The target was a metazoan peptidyl-tRNA hydrolase.

Target sequence: MNNSSALVQYVIIRKDLINVLKWTAGAIIAQACHATAAVVHTFKDDPITVEYLKDLDSMHKIVLEIPDEESIKTLVNQLSENGIKHKLWIEKPENIPTCLVLKPYPKEEVQSYFKKLKLFKV

Starting nanobody, numbered sequentially along the chain: EVQLQASGGGLVQAGGSLRLSCAASRSLKRASQIGWYRQAPGKQRELVASITRKRFKYYPDSVKGRFAISRDNAENTVYLQMNSLKPEDTAVYYCNTLGDDGKSFWGQGTQVTVSS

Predicted structure:
């Protein structure tokens, strides 16, 4: 029996990069690109990743914001404890976490981890 | 890391059925997705079924409708029910889950042989 659910990637961005550290839009976008490319490559052999990539014109992402470094680290720990595969991008030379991206999943498989987070807005 | 071990293979006639078991050494809580794979002599290993913790399932067309994956978290076991077996299903069958680095350990599999 196969439950139908749209495949998505969740993209989580620290809002304080904008509000506190005053990073440019381009720098923020680069973080998401880095993390997304890394997670897709790391899990390229996963069957859900393969299915997600079959239609290169329809690769849905949900982009959410999270307040700060402590919050994103707490979320990463929760995902790791539950075996949810992801990439946390660490930006150099600052050596700080910036963006968290999940590998592709059925939305309903993972959406509960993100229920309290808002869509990313500039 | 959860270690997974496949068992339940054997010899079966074409058209027959067989149920494979994938036992976990630890709780399946961290195994958010588990797959069944097979490898025939001279061929590459291929996925034949996968299941998530919330029981979202995937099957390639070659086995869709004939194979059924299920998951029993209380028994720390994933099953593959194989029906309407064909000689081309003959292979060593493995179960596996990906590690956090996208790599996995492929332990021993279980041989399934389908006679004509």
């Amino acid at each position: 029996m196969n439950n139908s659910s749209a495949l998505v990637q969740y993209v989580i961005i620290r809002k304080d990069l904008i509000n506190v550290l005053k990073w440019t839009a381009g720098a923020i976008i680069a973080q998401a690109c880095h993390a997304t490319a890394a997670v897709v490559h790391t899990f390229k052999d996963d069957p859900i990743t393969v299915e997600y990539l079959k239609d290169l014109d329809s690769m849905h992402k949900i982009v959410l914001e999270i307040p700060d470094e402590e919050s994103i680290k707490t979320l990463v720990n929760q995902l790791s404890e539950n075996g949810i595969k992801h990439k946390l991008w660490i930006e150099k030379p600052e050596n700080i976490p910036t963006c968290l991206v999940l590998k592709p999943y059925p939305k309903e498989e993972v959406q509960s981890y993100f229920k309290k987070l808002k869509l990313f807005k500039v | 890391e959860v270690q997974l071990q496949a068992s339940g293979g054997g010899l079966v006639q074409a058209g027959g059925s067989l149920r494979l078991s994938c036992a976990a050494s630890r709780s399946l809580k961290r195994a958010s997705q588990i797959g069944w794979y097979r490898q025939a002599p001279g061929k590459q290993r291929e996925l034949v079924a996968s299941i998530t913790r919330k029981r979202f399932k995937y099957y390639p067309d070659s086995v869709k409708g004939r194979f059924a994956i299920s998951r029993d978290n209380a028994e720390n076991t994933v099953y593959l029910q194989m029906n309407s077996l064909k000689p081309e299903d003959t292979a060593v069958y493995y179960c596996n889950t990906l590690g956090d680095d996208g790599k996995s350990f492929w332990g021993q599999g279980t041989q399934v042989t389908v006679s004509s």

All structures and effects on binding described here came from a prediction model, and none was measured in a laboratory.

The first mutant carried Y58→D in the binder's CDR2, and by the model it was far less likely to bind. The tyrosine had rested against the target's E51, whereas the aspartate version could not be placed reliably. Trading a broad ring for a negative charge beside a glutamate probably both removed packing and added repulsion. The starting design remained the baseline.

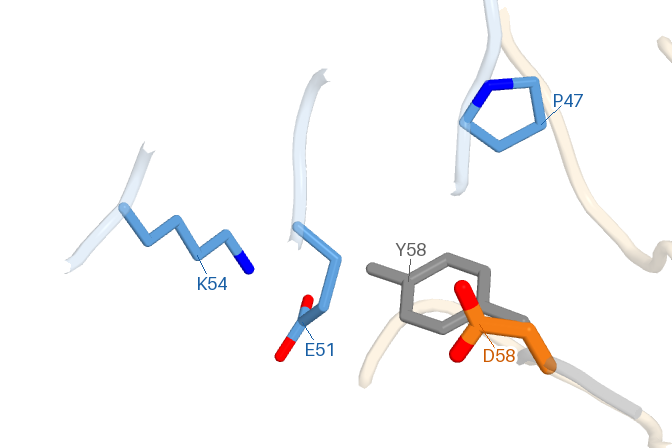
Y58→D is laid onto the earlier design's pose, with the old side chain in gray, the new one in orange and target residues P47, E51 and K54 in blue. These views use one predicted model apiece and draw its polar contacts as dashes; a bond that most other predictions lack is treated as absent in the text.

With T52→D, also in CDR2, the design ranked far worse. The threonine had hydrogen-bonded to the target's E109 and packed against it, and the mutant yielded no trustworthy complex. Aspartate would have set one carboxylate against another, a plausible reason for the loss.

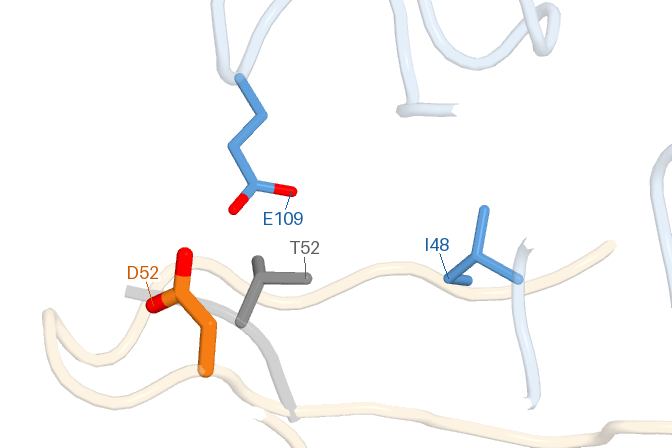
T52→D is shown with target residues I48 and E109.

Further along that loop, R55→L made the modelled interface deteriorate sharply. The arginine had only grazed the target's N3, yet with leucine the model found no convincing arrangement. So slight a contact did not explain the result.

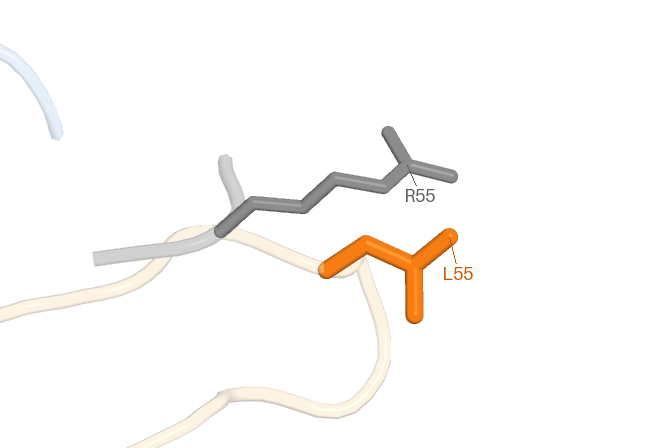
R55→L is shown with no target residue near enough to draw.

Back at binder position 52, the substitution T52→N ranked far worse than the baseline. Where threonine had bonded to the target's E109 and lain against it, asparagine left the binder's placement uncertain. Asparagine is neutral, so charge repulsion could not be the whole story here, and threonine's branched shape may have mattered.

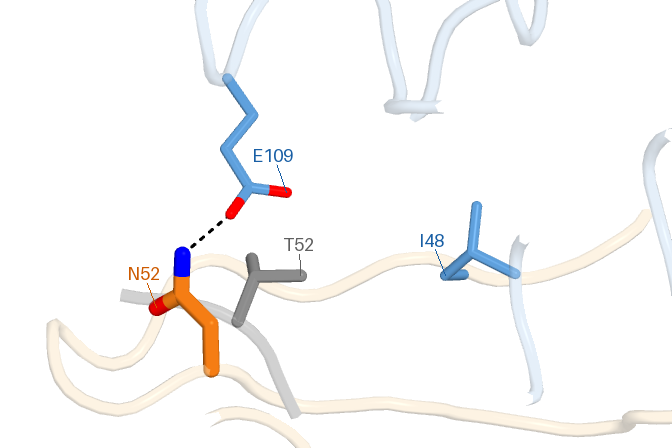
T52→N appears beside target residues I48 and E109.

In CDR1, R30→S left the nanobody much less likely to bind, by the model. The arginine had made a hydrogen bond to the backbone of the target's S80. Serine was presumably too short to span that gap, though there was no dependable mutant structure to confirm it.

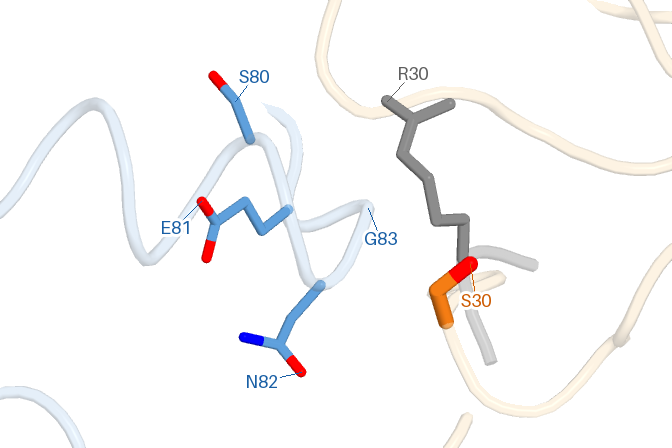
R30→S is overlaid on the earlier design's pose, with target residues S80, E81, N82 and G83.

Next came S50→F in CDR2, and the modelled interface improved greatly. The serine had scarcely reached the target's P47, while phenylalanine packed against target residues M1, P47 and I48. In CDR3, the binder's L98 also gained contact with the target's F43 and K103. Proline and isoleucine offer a nonpolar surface, and the ring probably covered a patch that serine had left open. This mutant became the baseline.

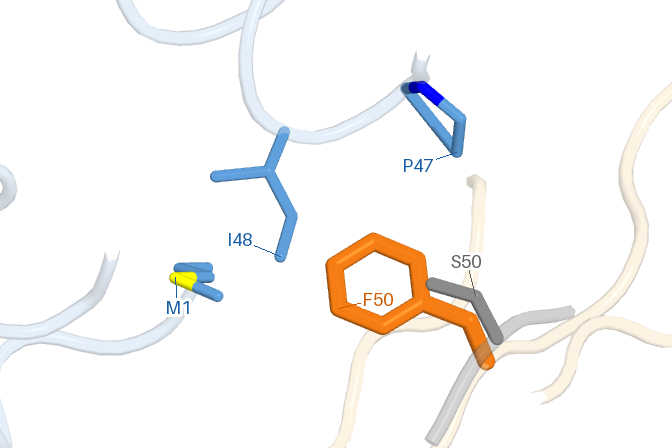
S50→F is shown with target residues M1, P47 and I48.

On that background, K54→S in the binder's CDR2 ranked far worse. The lysine had hydrogen-bonded to the backbone of the target's E108, and had met target E109 through packing and a bond from its own backbone. Serine kept both E109 contacts and even added a hydrogen bond there. However, the E108 bond went, and the binder's F56 came away from both glutamates. A long, positive side chain seemed to suit this acidic patch better than a small polar one.

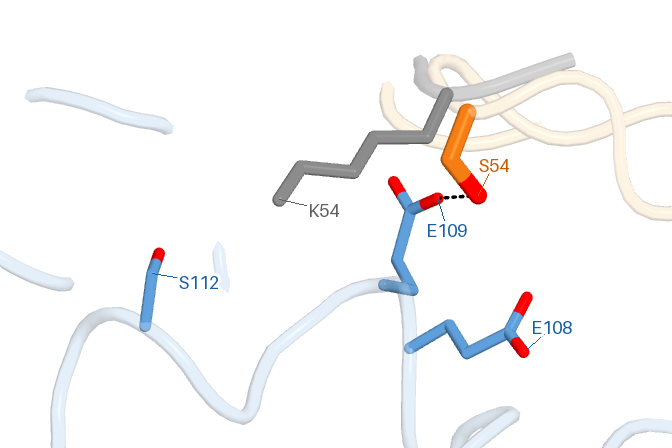
K54→S appears with target residues E108, E109 and S112.

T52→N was then tried with the binder's F50 in place, and the modelled interface deteriorated badly. Asparagine still hydrogen-bonded to the target's E109 but no longer packed on it. The nanobody shifted, bringing its framework residues Y37 and L47 against the target's P47 and I48, respectively, while its R30 lost hold of target E81. A hydrogen bond alone was apparently no replacement for threonine's fit.

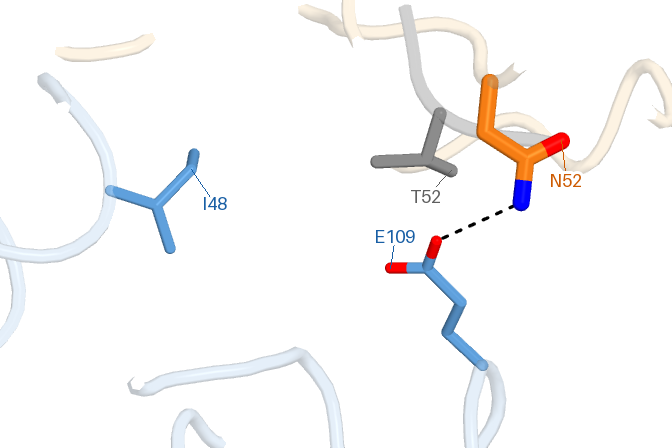
T52→N is drawn with target residues I48 and E109.

Reversing a binder charge with K54→D made binding far less likely, by the model. The lysine had engaged the target's E108 and E109, and with aspartate no credible binding position emerged. Repulsion from the two glutamates was a likely cause.

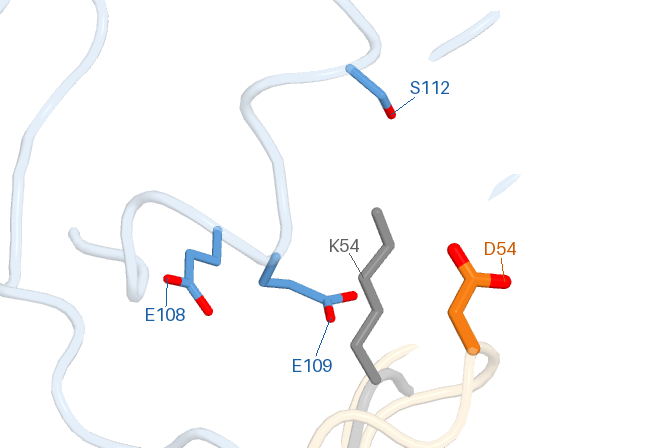
K54→D is shown beside target residues E108, E109 and S112.

The CDR1 mutant S32→D ranked better than the baseline. Serine had bonded to the backbone of the target's G83. Aspartate instead formed salt bridges with target K85 and K103, packed against K103 and Y105, and hydrogen-bonded to that tyrosine. There were costs: it sat near the target's negative D46, and the binder's Q33 lost its hydrogen bonds to target D46 and K103. The new partners appeared to outweigh these, and D32 joined F50 in the baseline.

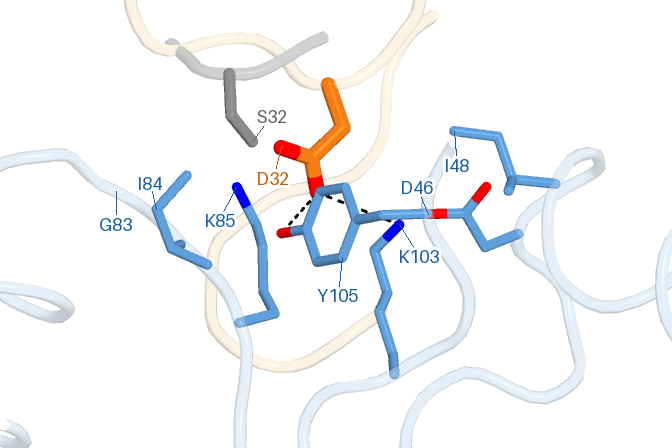
S32→D is shown among target residues D46, I48, G83, I84, K85, K103 and Y105.

When the binder's ring was removed by F50→G, the modelled interface deteriorated. Phenylalanine had covered the target's P47 and I48, and glycine made no lasting contact. The binder's Y58 picked up contact with P47, evidently without making up the difference. This supported the idea that nonpolar bulk was useful at position 50.

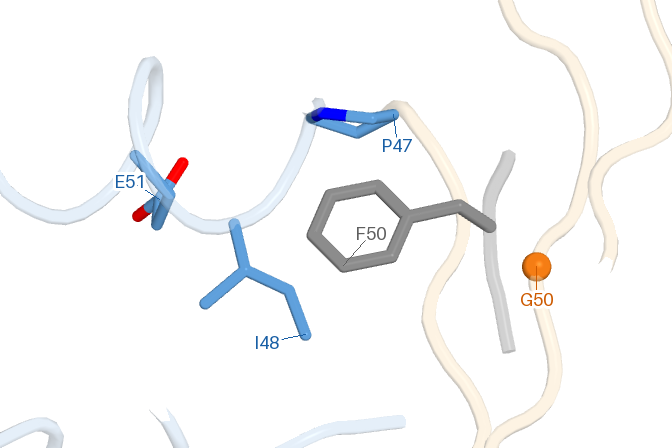
F50→G appears with target residues P47, I48 and E51.

Another glycine substitution, T52→G, ranked far worse. In this baseline, threonine had packed on the target's P106 and bonded to its E109, while glycine merely brushed the glutamate. The binder's D32 also lost its salt bridge to target K85. Threonine may have both supplied contacts and steadied the loop, which flexible glycine would do poorly.

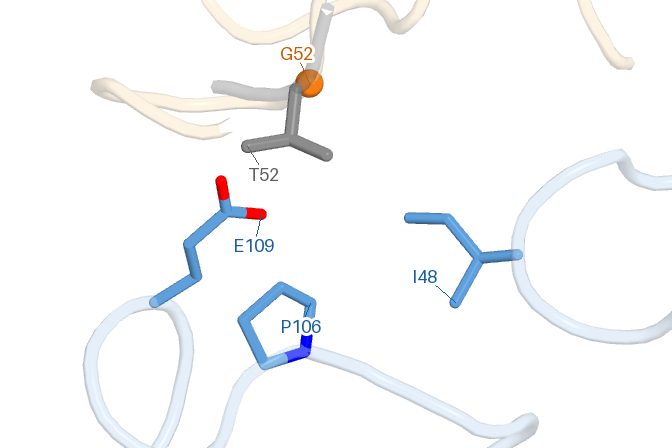
T52→G is drawn with target residues I48, P106 and E109.

With K57→Y in CDR2, the model judged the nanobody more likely to bind. Lysine had only skimmed the target's M1 and N3. Tyrosine lay against target N2 and N3, and its backbone hydrogen-bonded to N3. The flat ring plausibly gave the target's N-terminal stretch a surface to settle on. Although the binder's D32 lost its salt bridge to target K85, and binder R30 came close to that same positive charge, Y57 was carried into the new baseline.

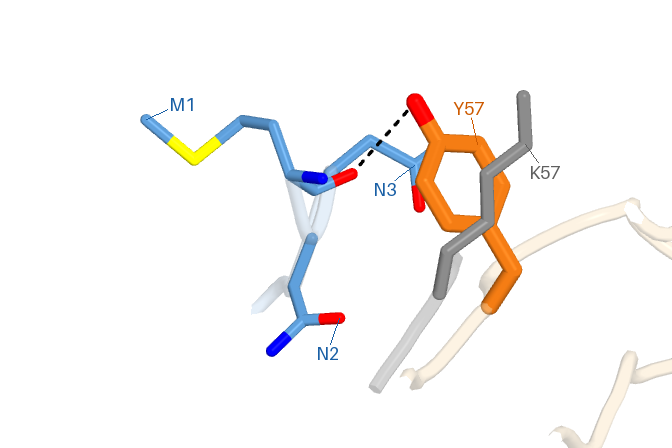
K57→Y is shown with target residues M1, N2 and N3.

Repeated on this baseline, R30→S caused a steep deterioration in the modelled interface. Arginine had bonded to the backbone of the target's S80 and packed on its G83, while serine kept only a faint touch on G83. The binder's D32 also lost its salt bridge to target K103 and came near target E109. Arginine's reach therefore seemed worth more than relief from the like charge of target K85.

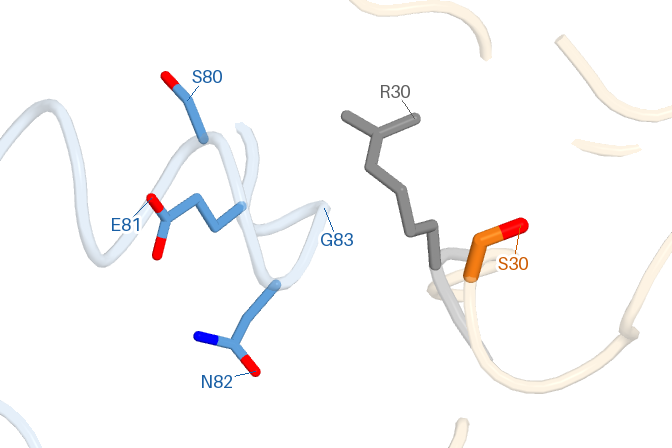
R30→S appears with target residues S80, E81, N82 and G83.

The binder substitution Y57→H ranked worse. Histidine hardly met the target's N2, giving up tyrosine's packing on N2 and N3 and the backbone bond to N3. The binder's D32 regained its salt bridge to target K85, but that was not enough. The smaller, more polar ring probably offered too little surface.

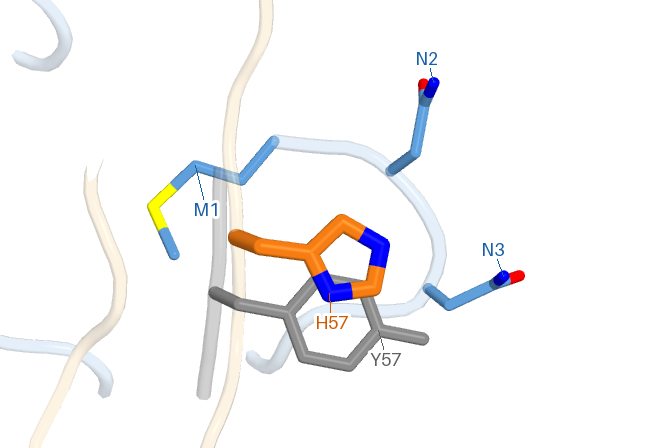
Y57→H is drawn beside target residues M1, N2 and N3.

In CDR3, D101→L made the design less likely to bind, according to the model. Both side chains had only glancing contact with the target's T42 and F43, so leucine added no real packing. Elsewhere, the binder's Q33 recovered hydrogen bonds to target D46 and K103, while its R30 came off target G83. These mixed changes gave no clear explanation.

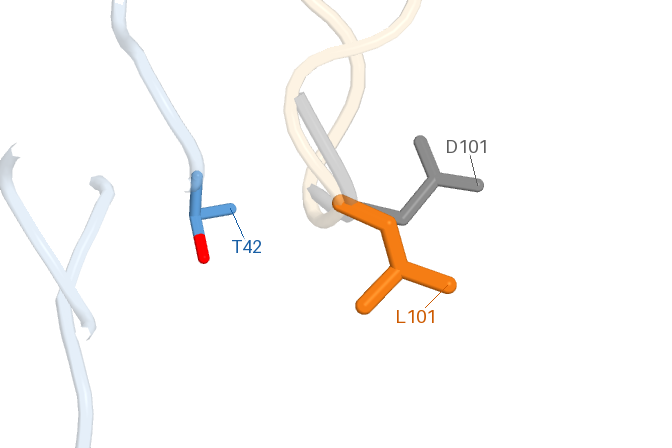
D101→L is shown with target residue T42.

The binder mutant K54→N ranked far worse than the baseline. Asparagine preserved the packing on the target's E109 and the bond made by its own backbone, but lacked lysine's hydrogen bond to the backbone of E109. As with serine and aspartate, the loss of length and positive charge was a reasonable explanation, although no mutant separated the two.

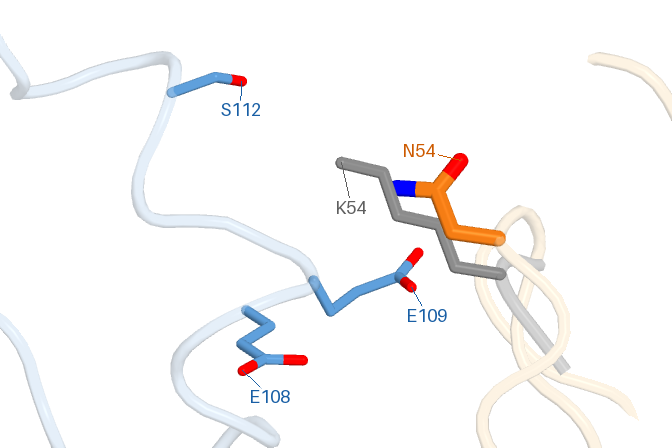
K54→N appears with target residues E108, E109 and S112.

The best design overall combined S32→D, S50→F and K57→Y. It ranked far better than the starting nanobody, and its interface was predicted with confidence.

Final sequence: EVQLQASGGGLVQAGGSLRLSCAASRSLKRADQIGWYRQAPGKQRELVAFITRKRFYYYPDSVKGRFAISRDNAENTVYLQMNSLKPEDTAVYYCNTLGDDGKSFWGQGTQVTVSS

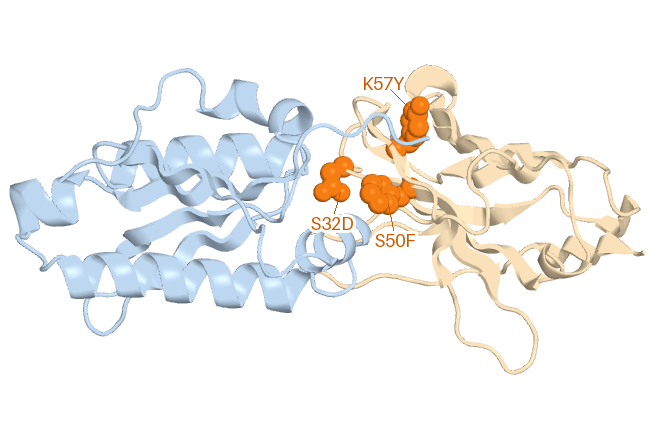
The whole final complex is shown with the target in pale blue, the binder in pale orange and the side chains that differ from the start as orange spheres.

Against this target, the predictions favored an interface carried mainly by CDR2. They preferred a large nonpolar side chain, phenylalanine, at binder position 50 over the target's P47 and I48. Tyrosine was favored at binder position 57 against target N2 and N3, and at position 58 against target E51. The target's acidic E108 and E109 were best met by the binder's compact, branched T52 and long, positive K54, with F56 packed alongside. Arginine was also preferred to leucine at binder position 55, for less clear reasons.

In CDR1, the predictions favored arginine at position 30, reaching the backbone of target S80, and aspartate at position 32, facing target K103 and Y105. The binder's CDR3 added L98 against target D45 and D46, and a salt bridge from D100 to target K85, though neither position was varied. The binder changes to avoid, by the model, were acidic residues at 52, 54 or 58, smaller side chains at 30, 50, 54 or 57, asparagine or glycine at 52, and leucine at 101. At 52 and 54 especially, keeping a hydrogen bond to the target was not enough to preserve the predicted binding.